Client: The target is the PqqA binding protein from Pseudomonadota, with this sequence: MSPEALQAVAPQTIPKIAPMFRLQWEDAQDAHVLLYPEGMVKLGASAGEILKRCNGRLDVAGIIAELKAQYPGADLEADVYRFLEVAYAQGWLRSVG

The starting minibinder is: MLKIISYRIYEGERDEYIVFVKASDALKIPEEYLEEEIDGVEVEVAPLKDGGYEYAFYVPIKDGKPKTLSEIFDEVEKVYEKLKERLQ

Backbone model:
């Protein structure tokens, strides 16, 4: 268990993709991937949509609001928090501020 | 001069080469990582657990003109030298 999991994910948390990681769309994979020095991680559609908004400017409440606007009727809050906790534990994200 | 142990290059969707470099050089960065922009090249630096540094250089592809590997690393080396000067 990594000490980096000490990052509590709250509505006011402002996530940003960490250094050494680059999110991009890969046509050959028909998916977003997260590029890093040792390779790449193929992402599910929801993970890609969340990470696109981890830009150091939106807090988690704002990310959820944007996703709800784009996907009306989706019950997605718990899924977003769960994903962000995993992403922080993997070292993919850091918090601003 | 970078003392490169290994590297990996991707062509990024933002008209750039993404150049990851693992190097044995010991830079003294002021934080647990460094983010800079030098001559239009974004640079990220983080220490490796076993010593040395990991770099990401985001080298623009100007006017859609591809660069050779030699041209990419010439630009990386110039940016690295300017980064070293800035950190003094």
């Amino acid at each position: 268990m990594s000490p980096e999991a000490l990052q509590a994910v709250a509505p006011q948390t402002i996530p940003k993709i960490a250094p050494m990681f680059r999110l991009q769309w890969e046509d050959a994979q028909d998916a977003h991937v997260l590029l890093y020095p040792e390779g790449m991680v193929k992402l599910g559609a929801s993970a890609g949509e969340i990470l696109k908004r981890c830009n150091g400017r939106l807090d988690v409440a704002g990310i959820i609001a944007e996703l709800k606007a784009q996907y009306p009727g989706a019950d997605l809050e718990a899924d977003v928090y769960r994903f962000l906790e995993v992403a922080y534990a993997q070292g993919w994200l850091r918090s601003v501020g | 001069m970078l003392k490169i142990i290994s590297y990996r290059i991707y062509e990024g969707e933002r008209d750039e080469y993404i150049v990851f470099v693992k190097a044995s050089d010991a830079l003294k960065i002021p934080e647990e990582y460094l983010e800079e922009e030098i001559d239009g090249v974004e640079v990220e630096v983080a220490p490796l657990k076993d010593g040395g540094y990991e770099y990401a250089f985001y080298v623009p592809i100007k006017d859609g003109k591809p660069k050779t590997l030699s041209e990419i690393f010439d630009e990386v080396e110039k940016v690295y030298e300017k980064l070293k000067e800035r950190l003094q």

Consultant: None of these binders has been made or tested, so every structure and binding effect is a prediction.

Client: What happens with leucine in place of the binder's Ile9 and isoleucine in place of Ala46?

Consultant: Predicted affinity decreases sharply, and no reliable bound structure emerges. Ile9, on strand 1, has no lasting target contact, and Ala46, on strand 4, only grazes the target's Met20. These sparse contacts don't explain the loss, so the starting design remains our template.

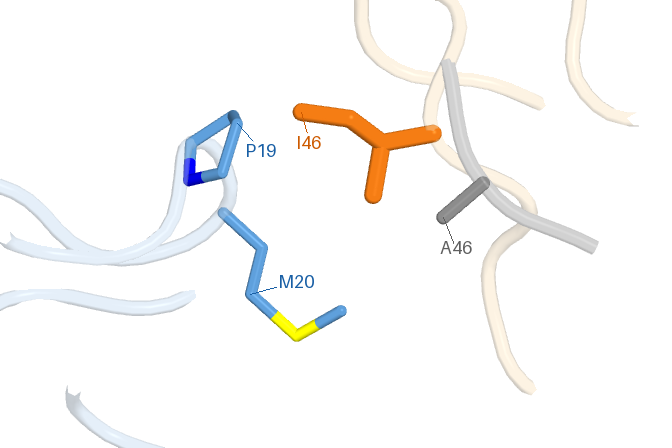
Isoleucine in place of Ala46 near the target's Pro19 and Met20, with old side chains gray, new ones orange and target residues blue. Throughout, dashed lines are the polar contacts of just the one model drawn; the text goes by what most predictions agree on, which may be fewer bonds.

Client: What about phenylalanine in place of Tyr33 and tryptophan in place of Glu54?

Consultant: Computed binding hardly moves, so neither is kept. In its loop, Phe33 still rests against the target's Pro19 and Arg94, but lacks the hydroxyl that hydrogen-bonded to Arg94. On strand 5, Trp54 keeps contact with the target's Met20 and Pro37 and removes a negative charge near its Glu38.

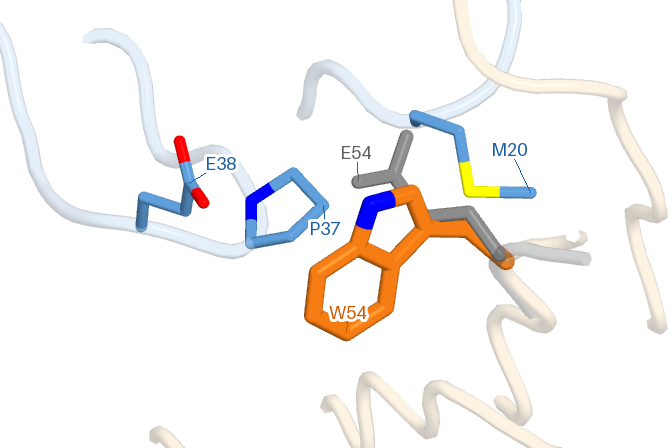
Tryptophan in place of Glu54, with the target's Met20, Pro37 and Glu38.

Client: And aspartate in place of Glu13, with phenylalanine in place of Tyr33?

Consultant: This pair is predicted to boost binding and becomes the template. The shorter loop residue Asp13 keeps the same contacts, lying against the target's Gln24 and hydrogen-bonding to it and to the Trp25 backbone. Phe33 again gives up a hydrogen bond, so the contacts offer no clear reason for the gain.

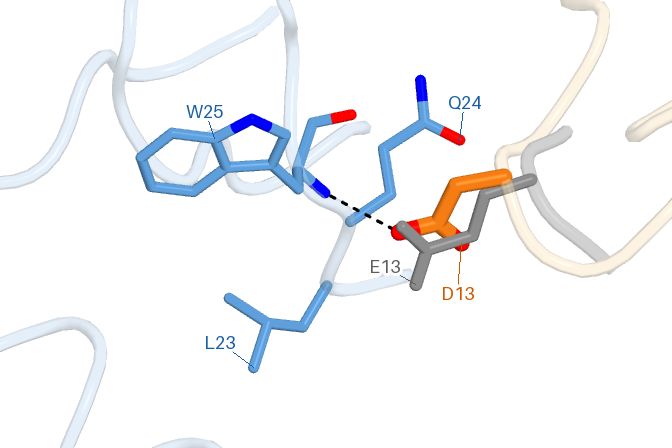
Aspartate in place of Glu13, with the target's Leu23, Gln24 and Trp25.

Client: How does aspartate in place of Glu42 do alongside lysine in place of Tyr58?

Consultant: The design is a far poorer predicted binder, with no dependable placement, and is dropped. In the template, Glu42 on strand 4 forms a salt bridge with the target's Arg22, and Tyr58 on strand 5 leans on that arginine. Lysine might repel it, but the two effects can't be separated.

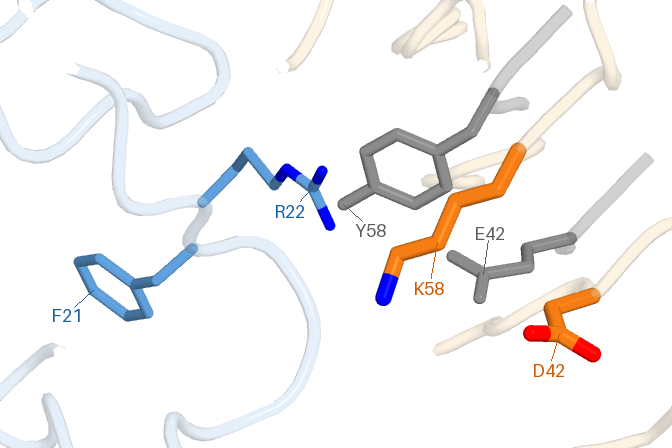
Lysine in place of Tyr58 and aspartate in place of Glu42, with the target's Phe21 and Arg22.

Client: Suppose we put methionine in place of Phe20 and phenylalanine in place of Tyr58?

Consultant: Computed binding goes down steeply, and how the binder would sit is uncertain. The template, which stays, fits Phe20 from strand 2 against the target's Met20, Leu35, Tyr36 and Pro37. Flexible methionine may fill that hydrophobic patch less well than a flat ring, though position 58 also loses its hydroxyl.

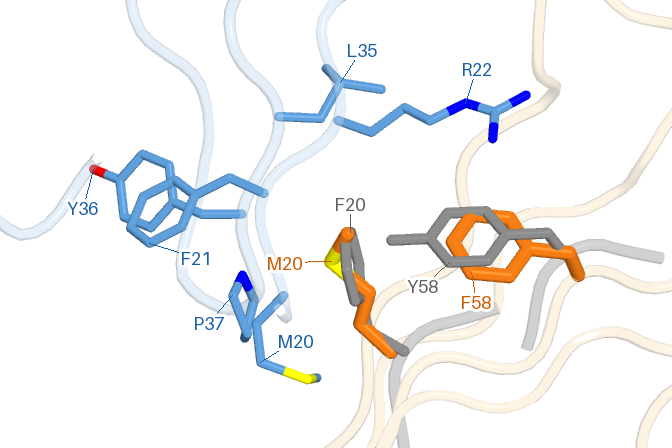
Methionine in place of Phe20 and phenylalanine in place of Tyr58, with target residues including Met20, Arg22, Leu35 and Pro37.

Client: What comes of valine in place of Ala46 and histidine in place of Glu54?

Consultant: Predicted affinity increases, and both enter the template. Valine presses against the target's Met20, which alanine only brushed. Histidine keeps contact with the target's Met20 and Pro37 without placing an acid beside its Glu38. Closer hydrophobic contact and less repulsion could each contribute.

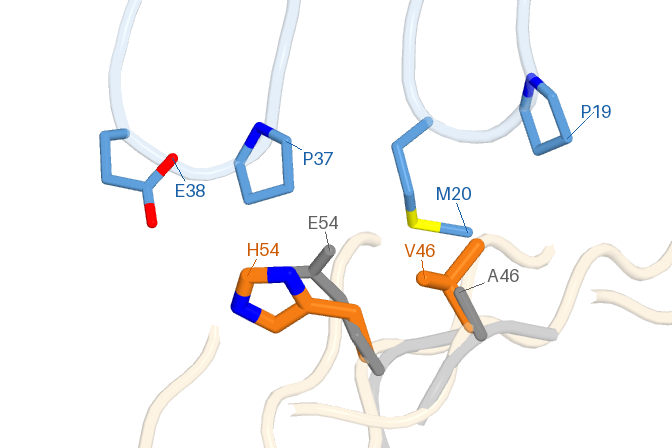
Histidine in place of Glu54 and valine in place of Ala46, with the target's Pro19, Met20, Pro37 and Glu38.

Client: How about asparagine in place of Tyr10 and arginine in place of His54?

Consultant: Together they are predicted to diminish binding, so neither stays. Tyr10, on strand 1, covers the target's Leu35 and hydrogen-bonds to its Gly39 backbone, whereas the small, polar asparagine scarcely reaches Leu35. The binder's Arg14 also loses its contacts. Arg54 gains a salt bridge to the target's Glu38, apparently too little compensation.

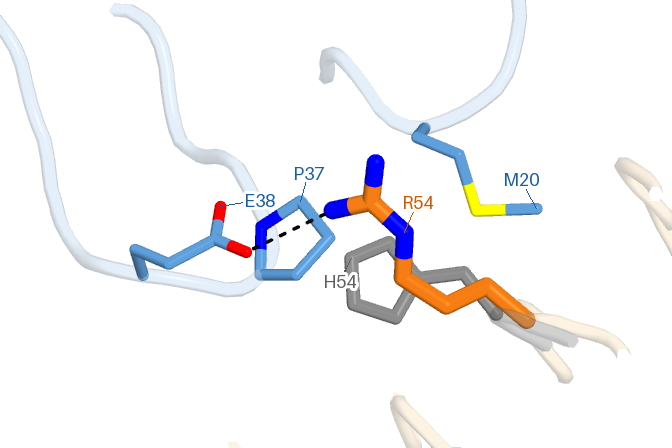
Arginine in place of His54, with the target's Met20, Pro37 and Glu38.

Client: What does arginine in place of Tyr55 do?

Consultant: Computed binding goes down a long way, and the template stands. Either side chain on strand 5 only skims the target's Met20, though the binder's Arg14 loses its hold on the target's Arg22 and Leu23. The tyrosine may support the binder's own fold, which these contacts can't establish.

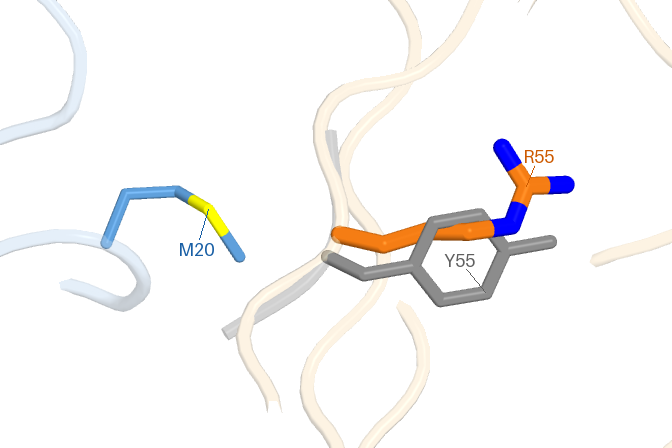
Arginine in place of Tyr55, with the target's Met20.

Client: And glutamine in place of Ile18 with asparagine in place of Tyr58?

Consultant: Predicted affinity decreases greatly, leaving no trustworthy complex, so we discard the pair. Ile18, on strand 2, and Tyr58 both lie against the target's Arg22. Arginine has a greasy stem and a flat head, and two polar amides may cradle it poorly.

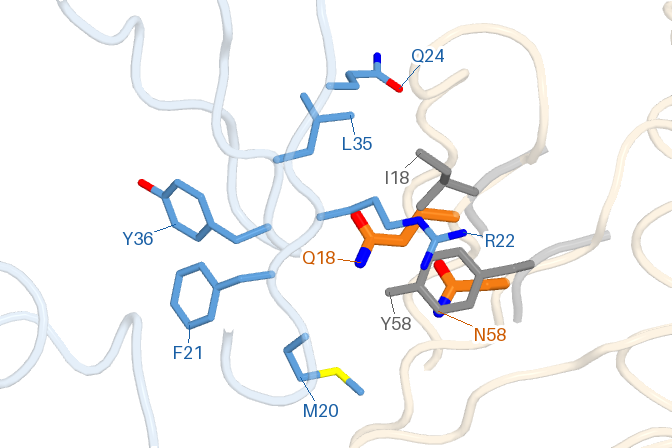
Glutamine in place of Ile18 and asparagine in place of Tyr58, overlaid on the earlier design's pose, with target residues including Met20, Arg22 and Gln24.

Client: What if we put lysine in place of Glu42?

Consultant: Computed binding is essentially unchanged, and we keep the template. Lysine makes no lasting target contact, so the salt bridge to the target's Arg22 disappears. So do the bridges from the binder's Glu35 to the target's Lys16 and Arg94. Those pairings seem dispensable here.

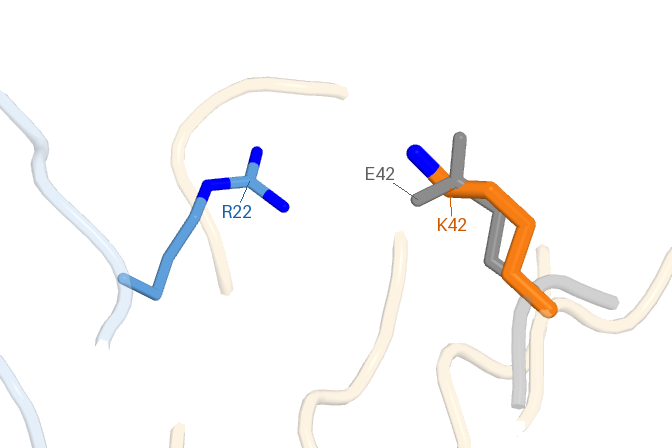
Lysine in place of Glu42, with the target's Arg22.

Client: How do glycine in place of Phe33 and aspartate in place of Glu35 fare?

Consultant: They make a poorer predicted binder and are set aside. Glycine has no side chain to lay against the target's Pro19 and Arg94, and the shorter Asp35, on strand 3, loses both salt bridges. Since those bridges vanished harmlessly in the previous design, the missing ring is a plausible but unproven cause.

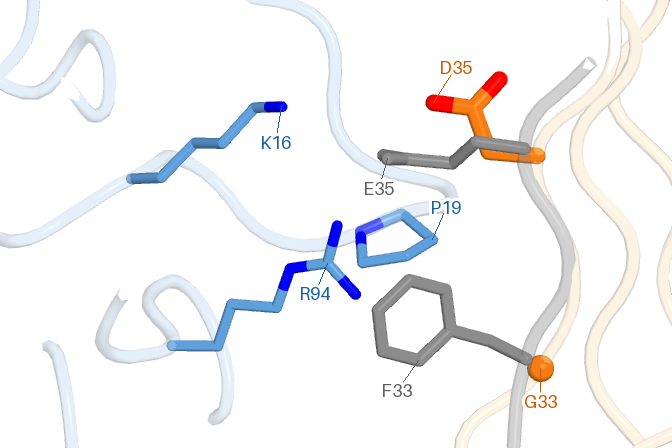
Aspartate in place of Glu35 and glycine in place of Phe33, with the target's Lys16, Pro19 and Arg94.

Client: What about isoleucine in place of Arg8 and leucine in place of Glu35?

Consultant: Predicted affinity decreases, so the template holds. Arg8, on strand 1, hydrogen-bonds to the backbone of the target's Pro37, while isoleucine can only rest against that residue. The binder's new leucine cannot form salt bridges and finds no lasting contact. Either polar loss could matter.

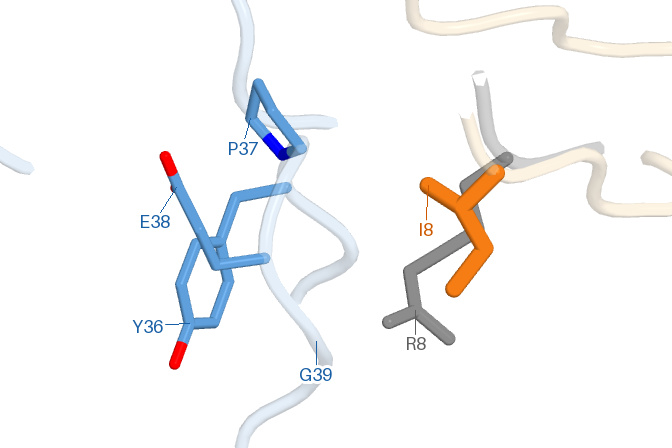
Isoleucine in place of Arg8, with the target's Tyr36, Pro37, Glu38 and Gly39.

Client: And histidine in place of Glu16?

Consultant: That replacement is predicted to diminish binding and isn't adopted. Glu16, on strand 2, forms a salt bridge with the target's Arg22, which the largely neutral histidine hardly reaches. The binder's nearby Asp13 and Arg14 lose contacts too, suggesting that this acid helps seat their loop.

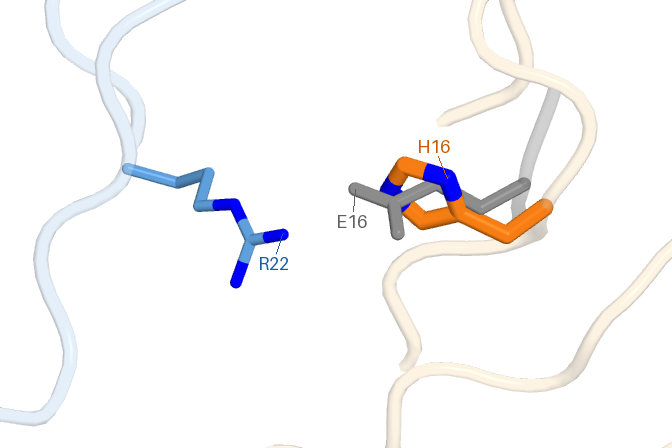
Histidine in place of Glu16, with the target's Arg22.

Client: What follows from phenylalanine in place of Tyr10 and glutamine in place of Tyr58?

Consultant: Predicted affinity stays about level, as does our template. Phe10 loses the hydrogen bond to the target's Gly39 but lies against both it and Leu35. Gln58 trades ring contact for a hydrogen bond to the target's Arg22. Neither tyrosine appears indispensable, at least in this combination.

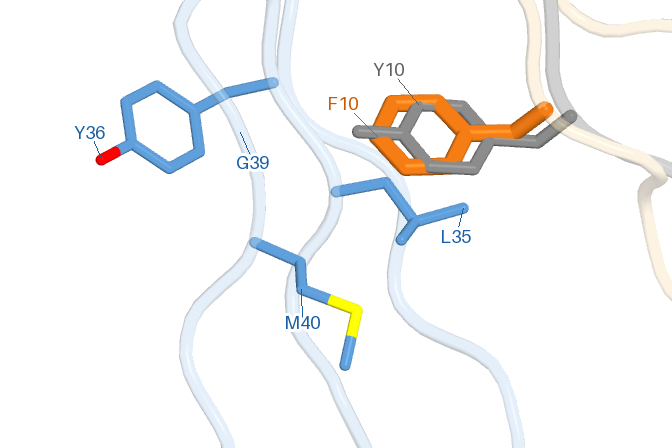
Phenylalanine in place of Tyr10, with the target's Leu35, Tyr36, Gly39 and Met40.

Client: How about glutamine in place of Arg14 with histidine in place of Glu16?

Consultant: This is a much poorer predicted binder, and we leave it behind. Despite their like charges, the loop residue Arg14 lies against the target's Arg22, and it hydrogen-bonds to the target's Leu23 backbone. Neither new residue keeps a lasting contact. The loss exceeds that with histidine alone, suggesting that Arg14 contributes.

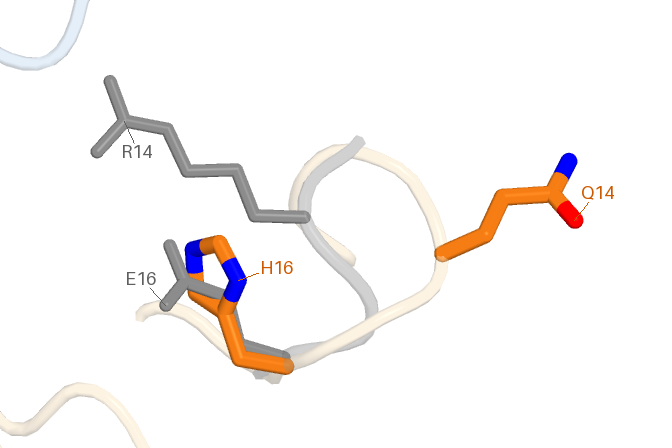
Glutamine in place of Arg14 and histidine in place of Glu16, with the old binder overlaid on the new pose and no target residue near enough to draw.

Client: What about serine in place of Asp13 and isoleucine in place of Phe20?

Consultant: Computed binding goes down heavily, with no convincing bound arrangement, so both are dropped. The replacements disturb two sites, the loop against the target's Gln24 and Trp25 and the ring on its hydrophobic patch. Both designs lacking Phe20 fare badly, though each carries a second replacement.

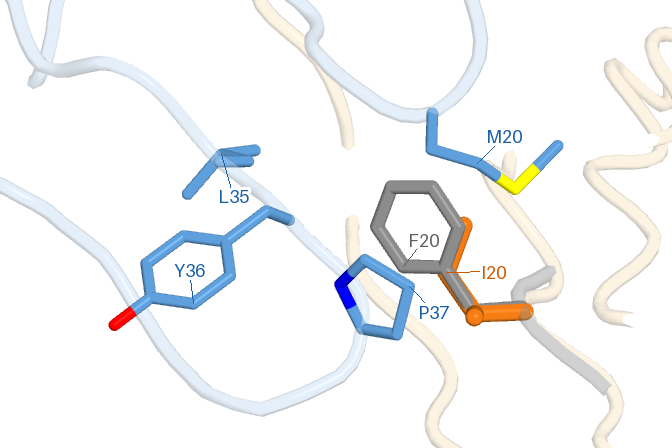
Isoleucine in place of Phe20, overlaid on the earlier design's pose, with the target's Met20, Leu35, Tyr36 and Pro37.

Client: And glutamate in place of Asp13 with leucine in place of His54?

Consultant: The design is a comparable predicted binder, so the template remains. Glu13 now only brushes the target's Gln24 and Glu26, while leucine keeps contact with its Met20 and Pro37. The binder's Tyr10 gains a hydrogen bond to the target's Tyr36 backbone, so gains and losses may cancel.

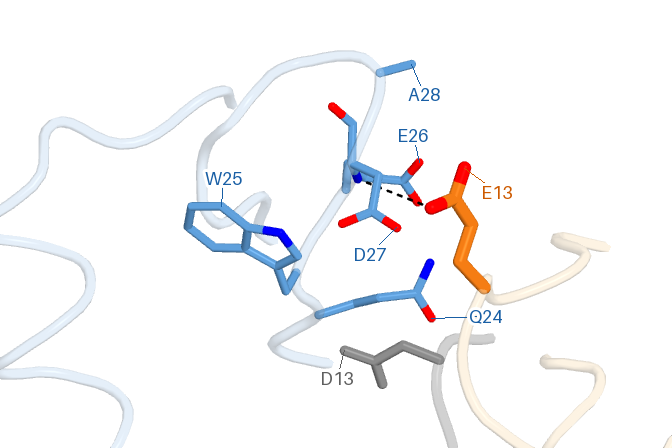
Glutamate in place of Asp13, with target residues including Gln24, Trp25 and Glu26.

Client: What does aspartate in place of Glu16 do?

Consultant: Computed binding goes up, making this the template. Aspartate keeps the salt bridge to the target's Arg22, and the binder's Asp13 now forms one too, while Glu42 loses its own. The shorter acid may draw the arginine toward the loop, where two carboxylates can share it.

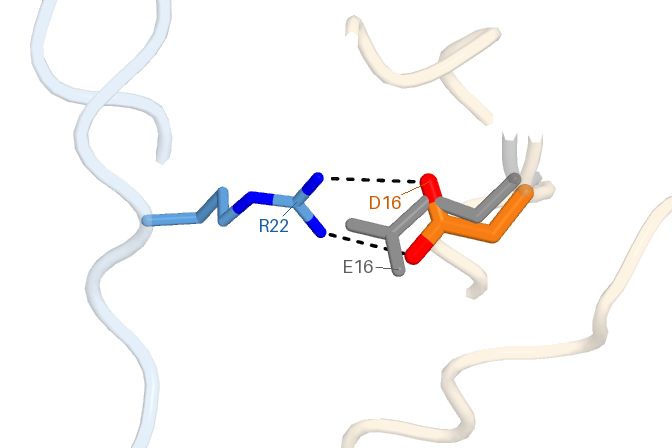
Aspartate in place of Glu16, with the target's Arg22.

Client: And arginine in place of Glu11 with serine in place of Thr68?

Consultant: Predicted affinity shows no real change, and neither is kept. Position 11, on strand 1, hydrogen-bonds to the target's Gln24 through its own backbone, which probably explains why a charge reversal is tolerated. Loop position 68 has no lasting target contact either way.

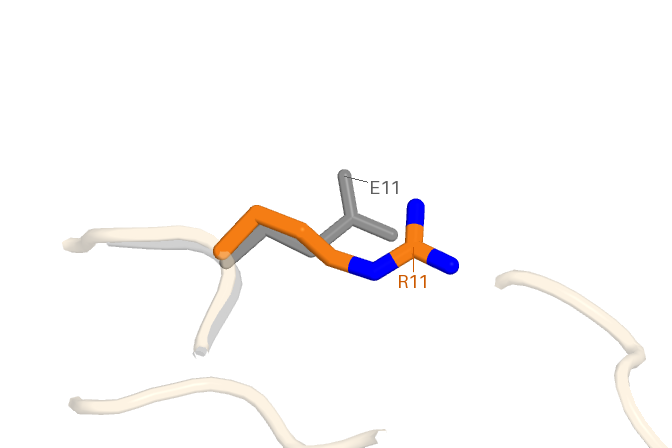
Arginine in place of Glu11, with no target residue near enough to draw.

Client: Which design comes out best overall?

Consultant: The template carrying Asp13, Asp16, Phe33, Val46 and His54 is a far better predicted binder than the start, with a confidently modelled interface. Its sequence is: MLKIISYRIYEGDRDDYIVFVKASDALKIPEEFLEEEIDGVEVEVVPLKDGGYHYAFYVPIKDGKPKTLSEIFDEVEKVYEKLKERLQ

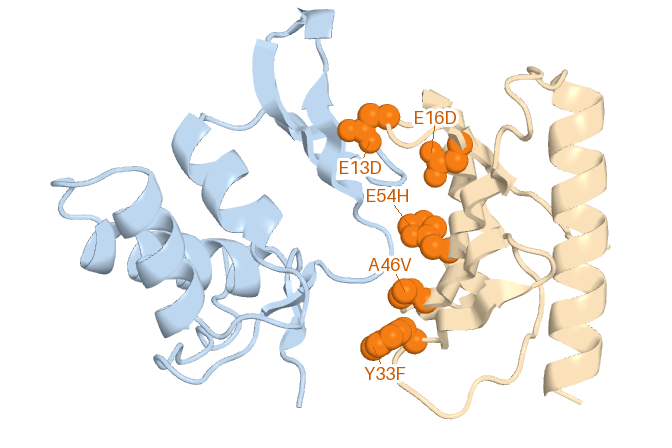
The whole final complex, with the target pale blue, the binder pale orange and side chains that differ from the start as orange spheres.

Client: What does this target want from a binder?

Consultant: The predictions favor acids around the target's Arg22, with aspartate at binder position 16 best supported and Asp13 joining it, while Arg14, Ile18 and Tyr58 flank the arginine. They also favor covering the target's hydrophobic patch, with Phe20 at the center, a ring at position 10 over Leu35, and valine at 46 and an uncharged residue at 54 against Met20. At the edges, they favor a ring at 33 against the target's Pro19 and Arg94, and Arg8 reaching its Pro37 backbone.

They argue against removing the acid at 16 or putting arginine at 55 and, less firmly because those replacements came in pairs, against losing the rings at 10, 20 or 33. Salt bridges are not equally valuable: the one from position 42 appears expendable, and adding one from position 54 does not ensure better predicted binding.